Designing a minibinder against DsbE

The target is the thiol:disulfide interchange protein DsbE from Gammaproteobacteria.

Target sequence: MQGDKTLTQADLQGKPALVNVWATWCISCRVEHPVLNKLAEKGVVIYGINYKDDNASALKWLAEFHNPYQLDIRDEDGNLGLNLGVYGAPETFFIDAKGVIRDKFVGVIDETVWREQLAAKYQALVDEAKP

Starting binder sequence: SSAFSEFFERFREFFKSNGPEDAEEVFDKLLKENDIKLSDEERNEFLSAIMEFAFFARNRKDKSNDDERKEAVKASLIIAMIKLVSLLKKRASS

Predicted starting complex, target first:
């Protein structure tokens, strides 16, 4: 059957996103998780990379603390993170609407860090995606 | 499917490594982990689109050396896969 199901470049573009590297063994990740939940509730697209972690533990964490990720990727052996230049957790990549990595933040995203350092970076990517 | 084979071979030649084959493994792993089933034709069409997207990202980069361009294409490929799997997961839920 011939269809119009071919994915185009436009289908992968659209909105900025965050890619958040996290793990249940990462104490600091617990601190930022509520901020990620609030951002996701406000419509910020967040993809998770569960870095070198136990899957059962990760599922328990997301069930207990709510899941902010539109998709959470198992990276049990850490190879996906390595290909992205990840050194540990937490790390957060800022992805523009064209899918390009524009920045990386290493450290905890608490409310102050988001408000004072990162929100403007994210908003700039949103503004770039508009006419 | 022959469009997929052509893009796959171009990626292999470009990386002179296991890049395209590793990309297929990552994509298949993501599909399996998210309970997404695709026909062989759908899978190949989506992989072709992802590889094409990564080539567009390379063409829009500055004049960095070849190694830096290859790393940027690799990262863009991973991001494109994540976005595509997320989109497919939403469709599977409807």
């Amino acid at each position: 059957m011939q269809g119009d199901k071919t994915l185009t470049q436009a289908d992968l573009q659209g909105k900025p996103a965050l890619v958040n590297v996290w793990a249940t063994w990462c104490i600091s990740c617990r601190v930022e998780h509520p901020v990620l939940n609030k951002l996701a509730e406000k419509g910020v697209v967040i993809y998770g990379i569960n870095y070198k972690d136990d899957n059962a533990s990760a599922l328990k964490w997301l069930a207990e603390f709510h899941n902010p990720y539109q998709l959470d990727i198992r990276d049990e052996d850490g190879n996906l993170g390595l290909n992205l230049g990840v050194y540990g957790a937490p790390e957060t990549f800022f992805i523009d609407a064209k899918g390009v990595i524009r920045d990386k933040f290493v450290g905890v995203i608490d409310e102050t860090v988001w408000r004072e350092q990162l929100a403007a970076k994210y908003q700039a990517l949103v503004d770039e995606a508009k006419p | 499917s022959s469009a997929f084979s052509e893009f796959f071979e171009r990626f292999r030649e470009f990386f002179k490594s296991n890049g395209p084959e590793d990309a297929e493994e990552v994509f298949d792993k993501l599909l399996k982990e998210n309970d997404i089933k695709l026909s062989d034709e759908e899978r190949n069409e989506f992989l072709s689109a992802i590889m094409e997207f990564a080539f567009f990202a390379r063409n829009r980069k500055d004049k960095s050396n070849d190694d830096e361009r290859k790393e940027a294409v690799k990262a863009s490929l991973i991001i494109a896969m994540i976005k595509l799997v997320s989109l497919l997961k939403k469709r599977a839920s409807s």

Every structure and binding effect described here, however believable, is computed and has not been measured.

1. What happens when the binder's lysine 74, in helix 4, is changed to glutamate? The swap is computed to be unfavorable. Lys74 lies against the target's Asn83, whereas the variant has no reliable bound position. A negative charge may be unwelcome here, though contact with a neutral asparagine does not show why.

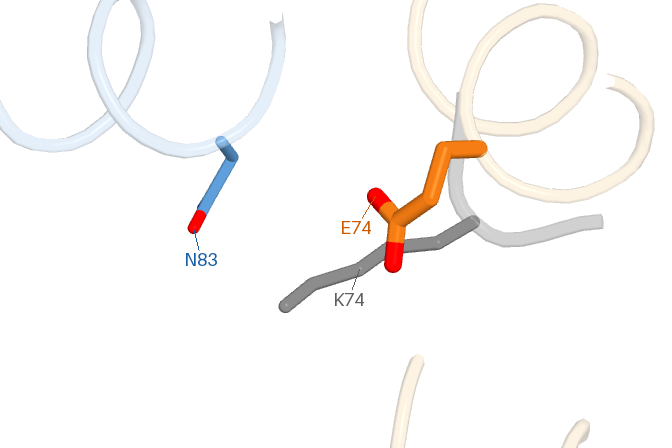
Lysine 74 to glutamate beside target Asn83, with the old side chain gray, the new one orange and the target blue. These views use one predicted model apiece and draw its polar contacts as dashes; a bond that most other predictions lack is treated as absent in the text.

2. How does the starting design take leucine 30 to histidine, asparagine 34 to aspartate and isoleucine 82 to valine? The variant comes out behind in the prediction, and its placement is uncertain. Originally, Leu30 in helix 2 and Ile82 in helix 4 both meet the target's Ile73, with Ile82 also covering Tyr47, while Asn34 grazes Leu71. Thinning this hydrophobic cover could be the cost, but no single swap can be blamed.

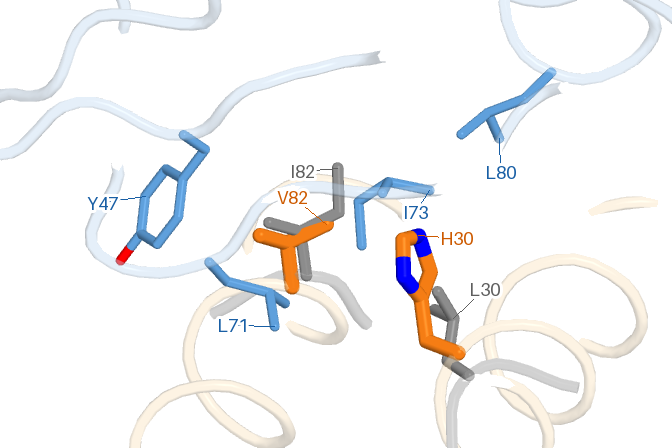
Isoleucine 82 to valine and leucine 30 to histidine, overlaid on the earlier pose, with target Tyr47, Leu71, Ile73 and Leu80.

3. What about serine 76 to asparagine with lysine 83 to isoleucine, both in helix 4? The pair is predicted to be highly advantageous and becomes the incumbent. Ser76 only brushes the target's Gly99, but Asn76 hydrogen-bonds to that backbone and rests against Ile101. Ile83 gives up the lysine's contact and backbone hydrogen bond with target Leu12, yet stays against Tyr47. The added loop anchor, the removal of a charge from hydrophobic surroundings, or both may explain the gain.

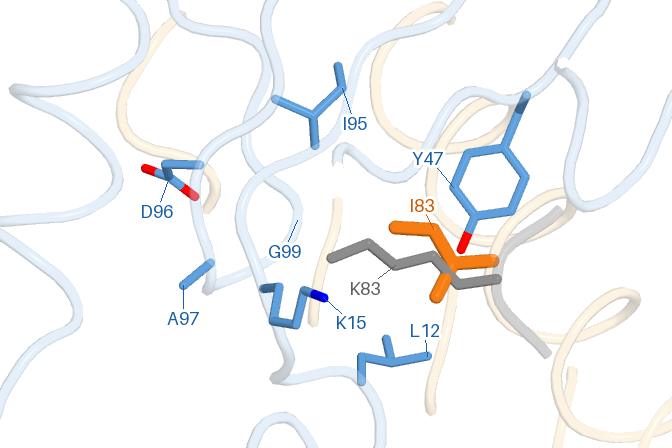
Lysine 83 to isoleucine among target residues including Leu12, Tyr47 and Ile95.

4. Does phenylalanine 7 to arginine, in helix 1, make a difference? It comes out ahead in the prediction and is kept. Neither side chain makes lasting contact with the target, so the effect is presumably indirect. Elsewhere, binder Glu21 reaches target Asn79, Lys74 hydrogen-bonds to target Asn83, and Asn76 meets target Val100.

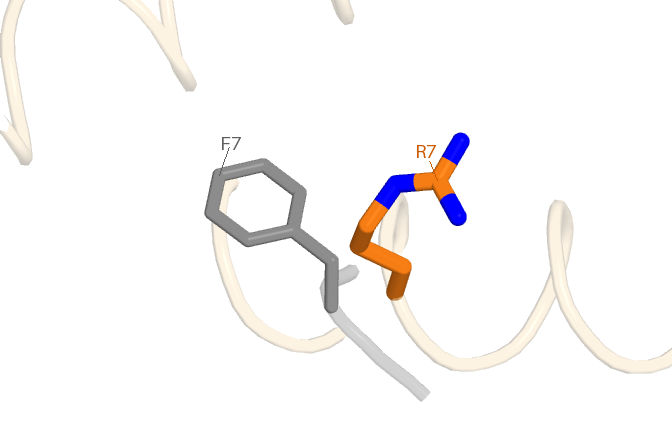
Phenylalanine 7 to arginine, with the old binder laid onto the new pose and no target residue near enough to draw.

5. Suppose asparagine 34 goes to methionine and valine 85 to phenylalanine: what follows? The variant is computed to be strongly unfavorable. Met34 settles against the target's Leu71, but Phe85 in helix 4 only skims that leucine, which valine met squarely. Binder Leu30 also leaves target Ile73, and Lys74 loses its hydrogen bond. The larger side chains may be disturbing the fit along the target's strands.

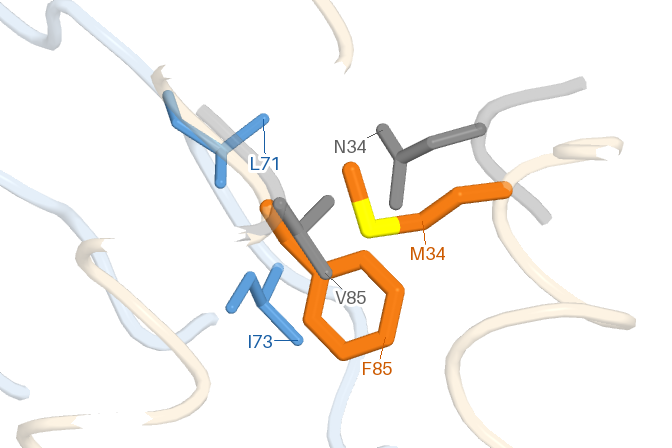
Asparagine 34 to methionine and valine 85 to phenylalanine near target Leu71 and Ile73.

6. What comes of glutamate 21 to aspartate, arginine 58 to glutamate and valine 85 to glutamate? The set is predicted to be very damaging, with no dependable pose. In the incumbent, loop residue Glu21 touches target Asn79 and hydrogen-bonds to Asn83, Val85 leans on Leu71, and Arg58 has no lasting partner. A shorter reach at 21 or a charge beside the leucine could each hurt.

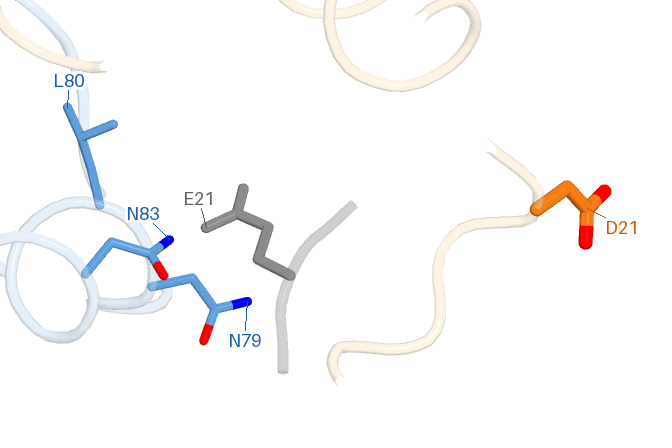
Glutamate 21 to aspartate, overlaid on the earlier pose, with target Asn79, Leu80 and Asn83.

7. How do phenylalanine 46 to tyrosine and asparagine 59 to lysine fare? They are predicted to be tolerated, with no real change, so the incumbent stays. In helix 3, Phe46 just brushes target Asp4, while Tyr46 lies against Leu7. In the following loop, Lys59 drops the asparagine's contact with target Val100. The gain and loss may cancel.

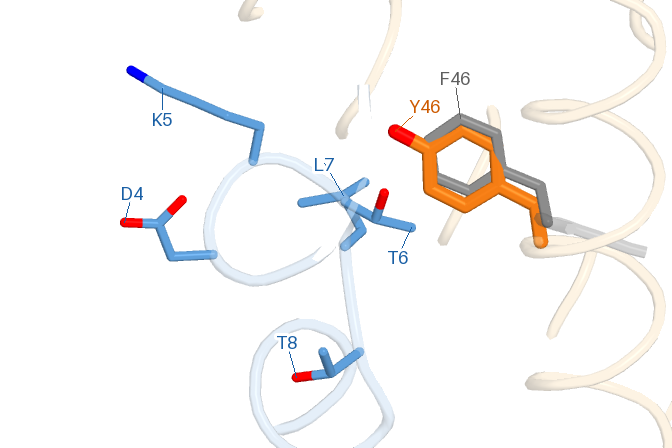
Phenylalanine 46 to tyrosine beside target residues Asp4 through Thr8.

8. What is the effect of leucine 30 to arginine together with alanine 75 to serine? The variant falls far behind in the prediction and cannot be placed with confidence. Leu30 had covered the target's Ile73, and Ala75 in helix 4 sat against the target's Leu84. Both swaps bring polar groups to nonpolar partners, where shedding water would probably be costly.

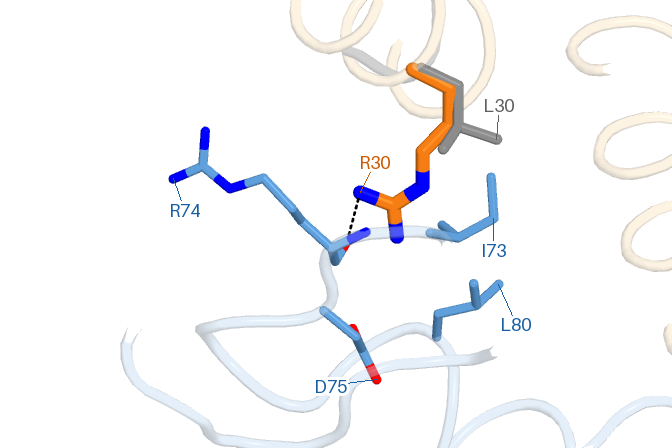
Leucine 30 to arginine with target Ile73, Arg74, Asp75 and Leu80.

9. Where do isoleucine 50 to valine and leucine 87 to lysine leave the design? They come out about level in the prediction and are not kept. Val50 in helix 3 finds target Leu12, where isoleucine had no steady partner. Lys87 in helix 4 turns a glancing touch on target Asp11 into close contact, with hydrogen bonds to the backbones of Asp11 and Gln13. Such bonds may merely replace those made with water.

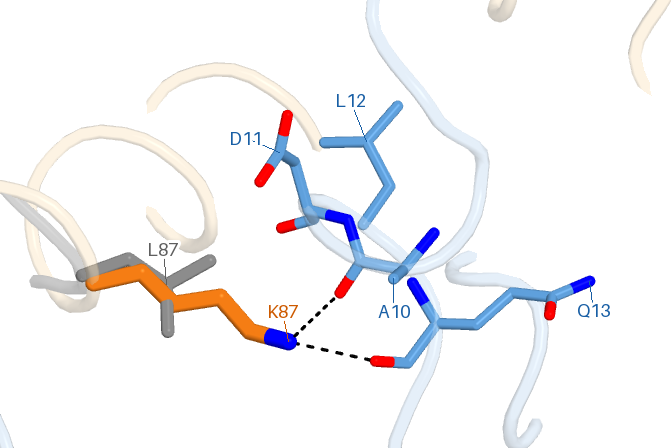
Leucine 87 to lysine next to target Ala10, Asp11, Leu12 and Gln13.

10. What if phenylalanine 46 to tyrosine is combined with asparagine 59 to glutamine and lysine 74 to isoleucine? This is computed to be favorable, and all three swaps enter the incumbent. Tyr46 again meets target Leu7, and Gln59 lets go of Val100. Ile74 stays against target Asn83 without the lysine's hydrogen bond, and binder Pro20 joins it there. Tyr46 also appeared in variant 7 with no net gain, so its partners seem to matter.

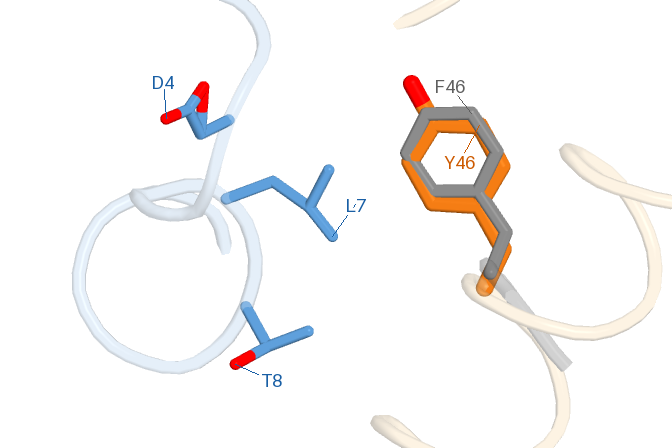
Phenylalanine 46 to tyrosine with target Asp4, Leu7 and Thr8.

11. What does proline 20 to valine do in its loop? The swap is predicted to be severely damaging. Pro20 nestles against the target's Leu82 and Asn83, while valine makes no lasting contact. Binder Glu21 leaves target Asn79 and Lys29 loses a salt bridge to target Asp77, although Leu88 and Arg91 reach target Leu7. Proline's rigid ring probably holds the loop in a shape that suits this target helix.

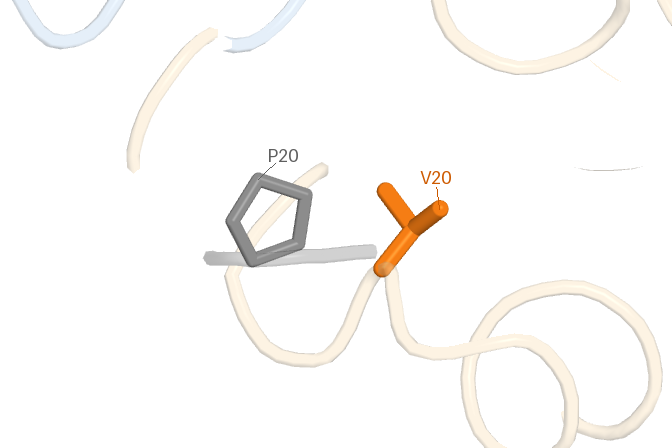
Proline 20 to valine, with the old binder laid onto the new pose and no target residue close enough to show.

12. How does the incumbent respond to glutamate 33 to aspartate and isoleucine 82 to tyrosine? The pair is computed to be highly unfavorable, leaving no trustworthy pose. Glu33 in helix 2 only grazes the target's Arg74, but Ile82 fits among Tyr47, Ile49 and Ile73. Crowding by the tyrosine ring is the likelier cause. Valine here also belonged to a losing variant, hinting at a close requirement for size.

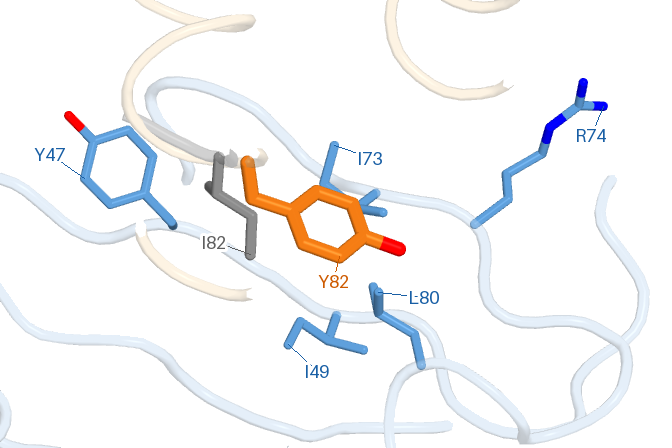
Isoleucine 82 to tyrosine, overlaid on the earlier pose, with target Tyr47, Ile49, Ile73, Arg74 and Leu80.

13. What results from alanine 80 to serine, in helix 4? It comes out behind in the prediction. Both side chains make only faint contact with target Leu12, which explains little. Elsewhere, Lys29 loses its salt bridge and Asn76 leaves target Val100, while Arg58 gains a hydrogen bond to the backbone of target Ile101. Serine's weaker helix preference may contribute.

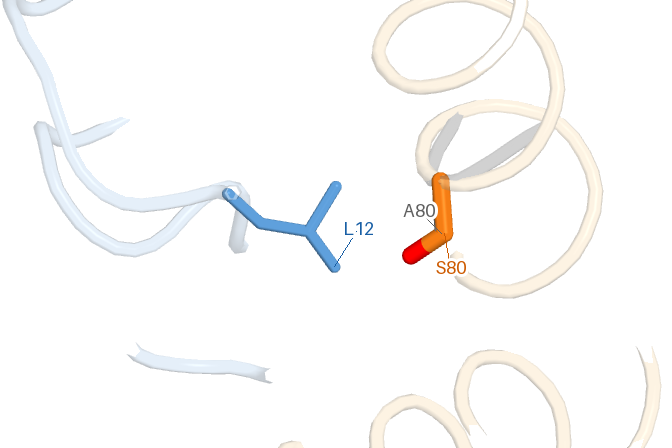
Alanine 80 to serine near target Leu12.

14. What about tyrosine 46 to valine with alanine 57 to leucine, both in helix 3? The prediction puts this variant far behind, with its position unresolved. Tyr46 had lain on target Leu7, and Ala57 lightly touched Val100. Valine may be too short to replace the ring, and leucine may crowd the target's loop.

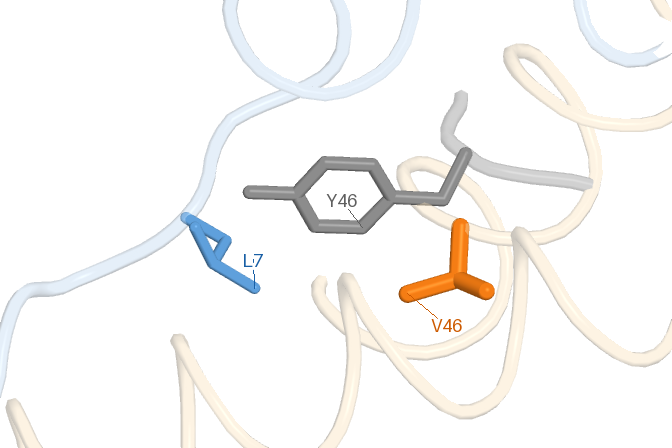
Tyrosine 46 to valine beside target Leu7.

15. How does isoleucine 79 to aspartate, in helix 4, turn out? It is predicted to be very damaging, and no convincing complex emerges. Ile79 sits among the target's Val19, Leu84, Ile95 and Ile101. Aspartate would bury a charge in this hydrophobic pocket with nothing to pair with, a likely reason for the loss.

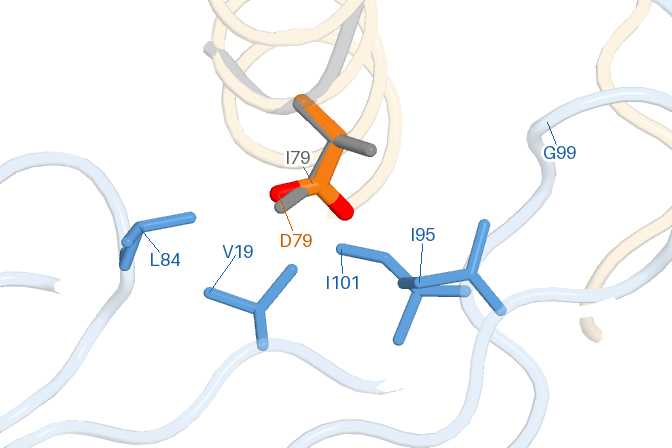
Isoleucine 79 to aspartate, overlaid on the earlier pose, with target Val19, Leu84, Ile95, Gly99 and Ile101.

16. What follows from asparagine 34 to glutamine and isoleucine 74 to arginine? The pair is computed to be favorable and becomes the incumbent. Gln34 remains marginal, brushing target Leu71 and Asp72. The new Arg74 keeps the contact with target Asn83 and restores a hydrogen bond to it. Binder Tyr46 also bonds to the backbone of target Leu7, and Leu87 and Leu88 meet Leu12 and Leu7 respectively, though Glu21 leaves Asn79. Arginine's reach and donor groups plausibly help, but its share is not isolated.

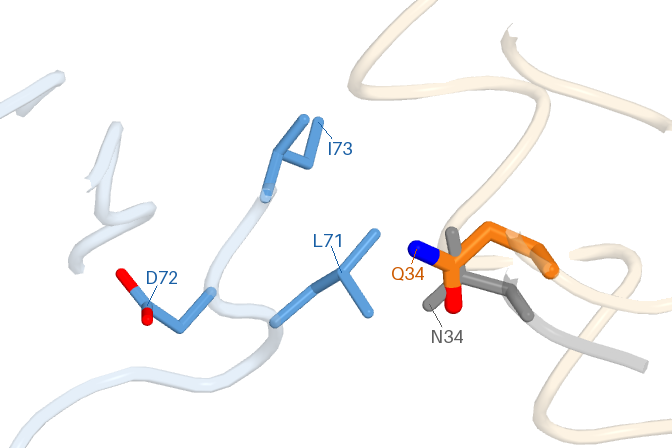
Asparagine 34 to glutamine near target Leu71, Asp72 and Ile73.

17. Do alanine 54 to leucine and phenylalanine 56 to glutamate, in helix 3, change anything? They are computed to be strongly unfavorable. Neither original residue holds the target steadily in the incumbent, and afterward Glu56 merely skims Gln9. The harm seems indirect: binder Pro20 and Glu21 lose their hold on the target helix bearing Asn83, and Glu33 moves close to the like-charged target Asp77.

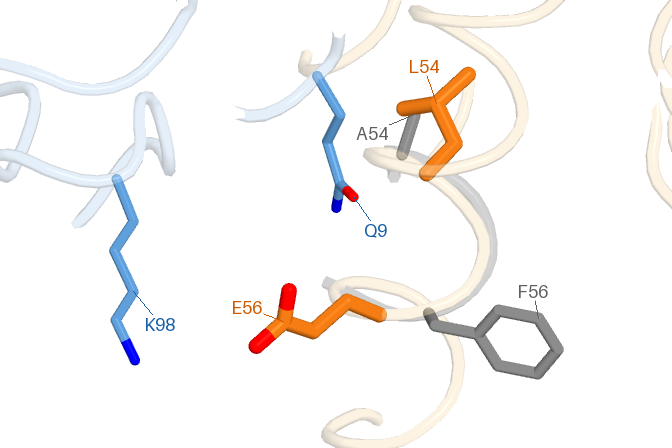
Phenylalanine 56 to glutamate and alanine 54 to leucine, with target Gln9 and Lys98.

18. What happens with phenylalanine 53 to tyrosine and lysine 89 to glutamine? The variant comes out behind in the prediction. Phe53 in helix 3 lies along target Lys98, Gly99 and Val100, whereas Tyr53 shifts toward Gln9 and Leu12 and hydrogen-bonds to the Lys98 backbone. Gln89 in helix 4 loosens the lysine's contact with target Leu71. Binder Asn76 and Tyr46 lose their backbone bonds to Gly99 and Leu7, so the new bond may cost more than it brings.

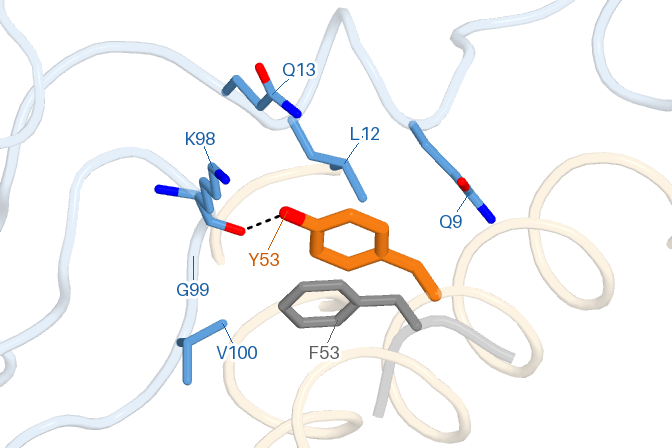
Phenylalanine 53 to tyrosine among target Gln9, Leu12, Gln13, Lys98, Gly99 and Val100.

19. How do phenylalanine 53 to aspartate, isoleucine 82 to threonine and leucine 84 to valine fare together? They are predicted to be severely damaging, with no settled pose. The incumbent uses Phe53 against the target's loop at Gly99, Ile82 against its strands, and Leu84 in helix 4 against its Leu7 and Leu12. Each replacement is smaller and two are polar, so lost hydrophobic contact is the probable cause.

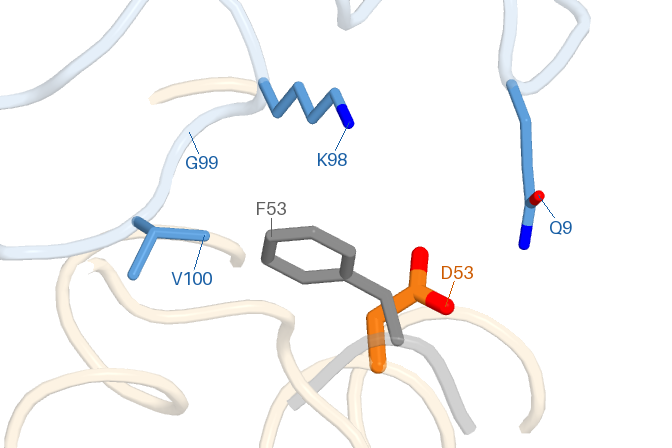
Phenylalanine 53 to aspartate, overlaid on the earlier pose, with target Gln9, Lys98, Gly99 and Val100.

Variant 16 is the best design overall, far ahead of the start in the prediction and with a confidently modelled interface. It carries forward Arg7, Gln34, Tyr46, Gln59, Arg74, Asn76 and Ile83.

Final binder sequence: SSAFSERFERFREFFKSNGPEDAEEVFDKLLKEQDIKLSDEERNEYLSAIMEFAFFARQRKDKSNDDERKEAVRANLIIAMIILVSLLKKRASS

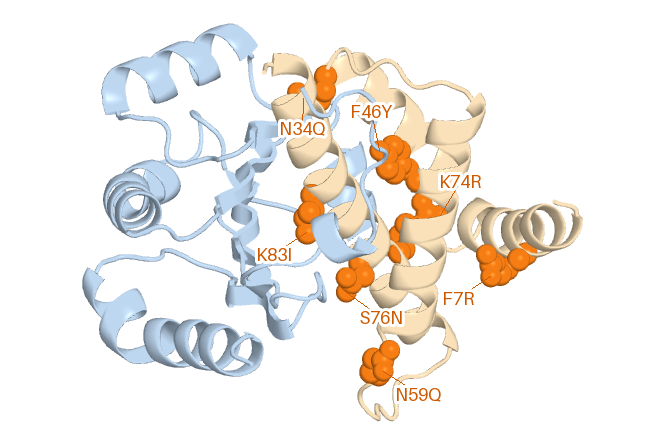
The final complex, with the target pale blue, the binder pale orange and the side chains that differ from the start as orange spheres.

What, then, does DsbE want from a binder? The predictions favor a snug hydrophobic face, supplied mainly by helix 4. Binder Ile79 fills the pocket lined by target Val19, Leu84, Ile95 and Ile101, with Ala75 and Ile78 also against that leucine. Binder Ile82, Ile83 and Leu30 cover the strand surface around target Tyr47 and Ile73, while Tyr46, Leu84, Leu87 and Leu88 gather around target Leu7 and Leu12.

Around this core, the predictions favor asparagine at 76 to bond with the target's backbone at Gly99 and Ile101, phenylalanine at 53 along the same loop, and proline at 20 against the helix bearing Asn83. Position 74 meets that asparagine, and takes isoleucine or arginine in improved variants but fares poorly with glutamate.

They disfavor a charge at 79, valine at 20 and serine at 80. Less certainly, because the swaps came in groups, they disfavor polar residues at 30, resizing at 82, a short side chain at 46, and bulk or charge at 85. An extra hydrogen bond is not enough to bring a predicted gain, particularly when established contacts are lost along the way.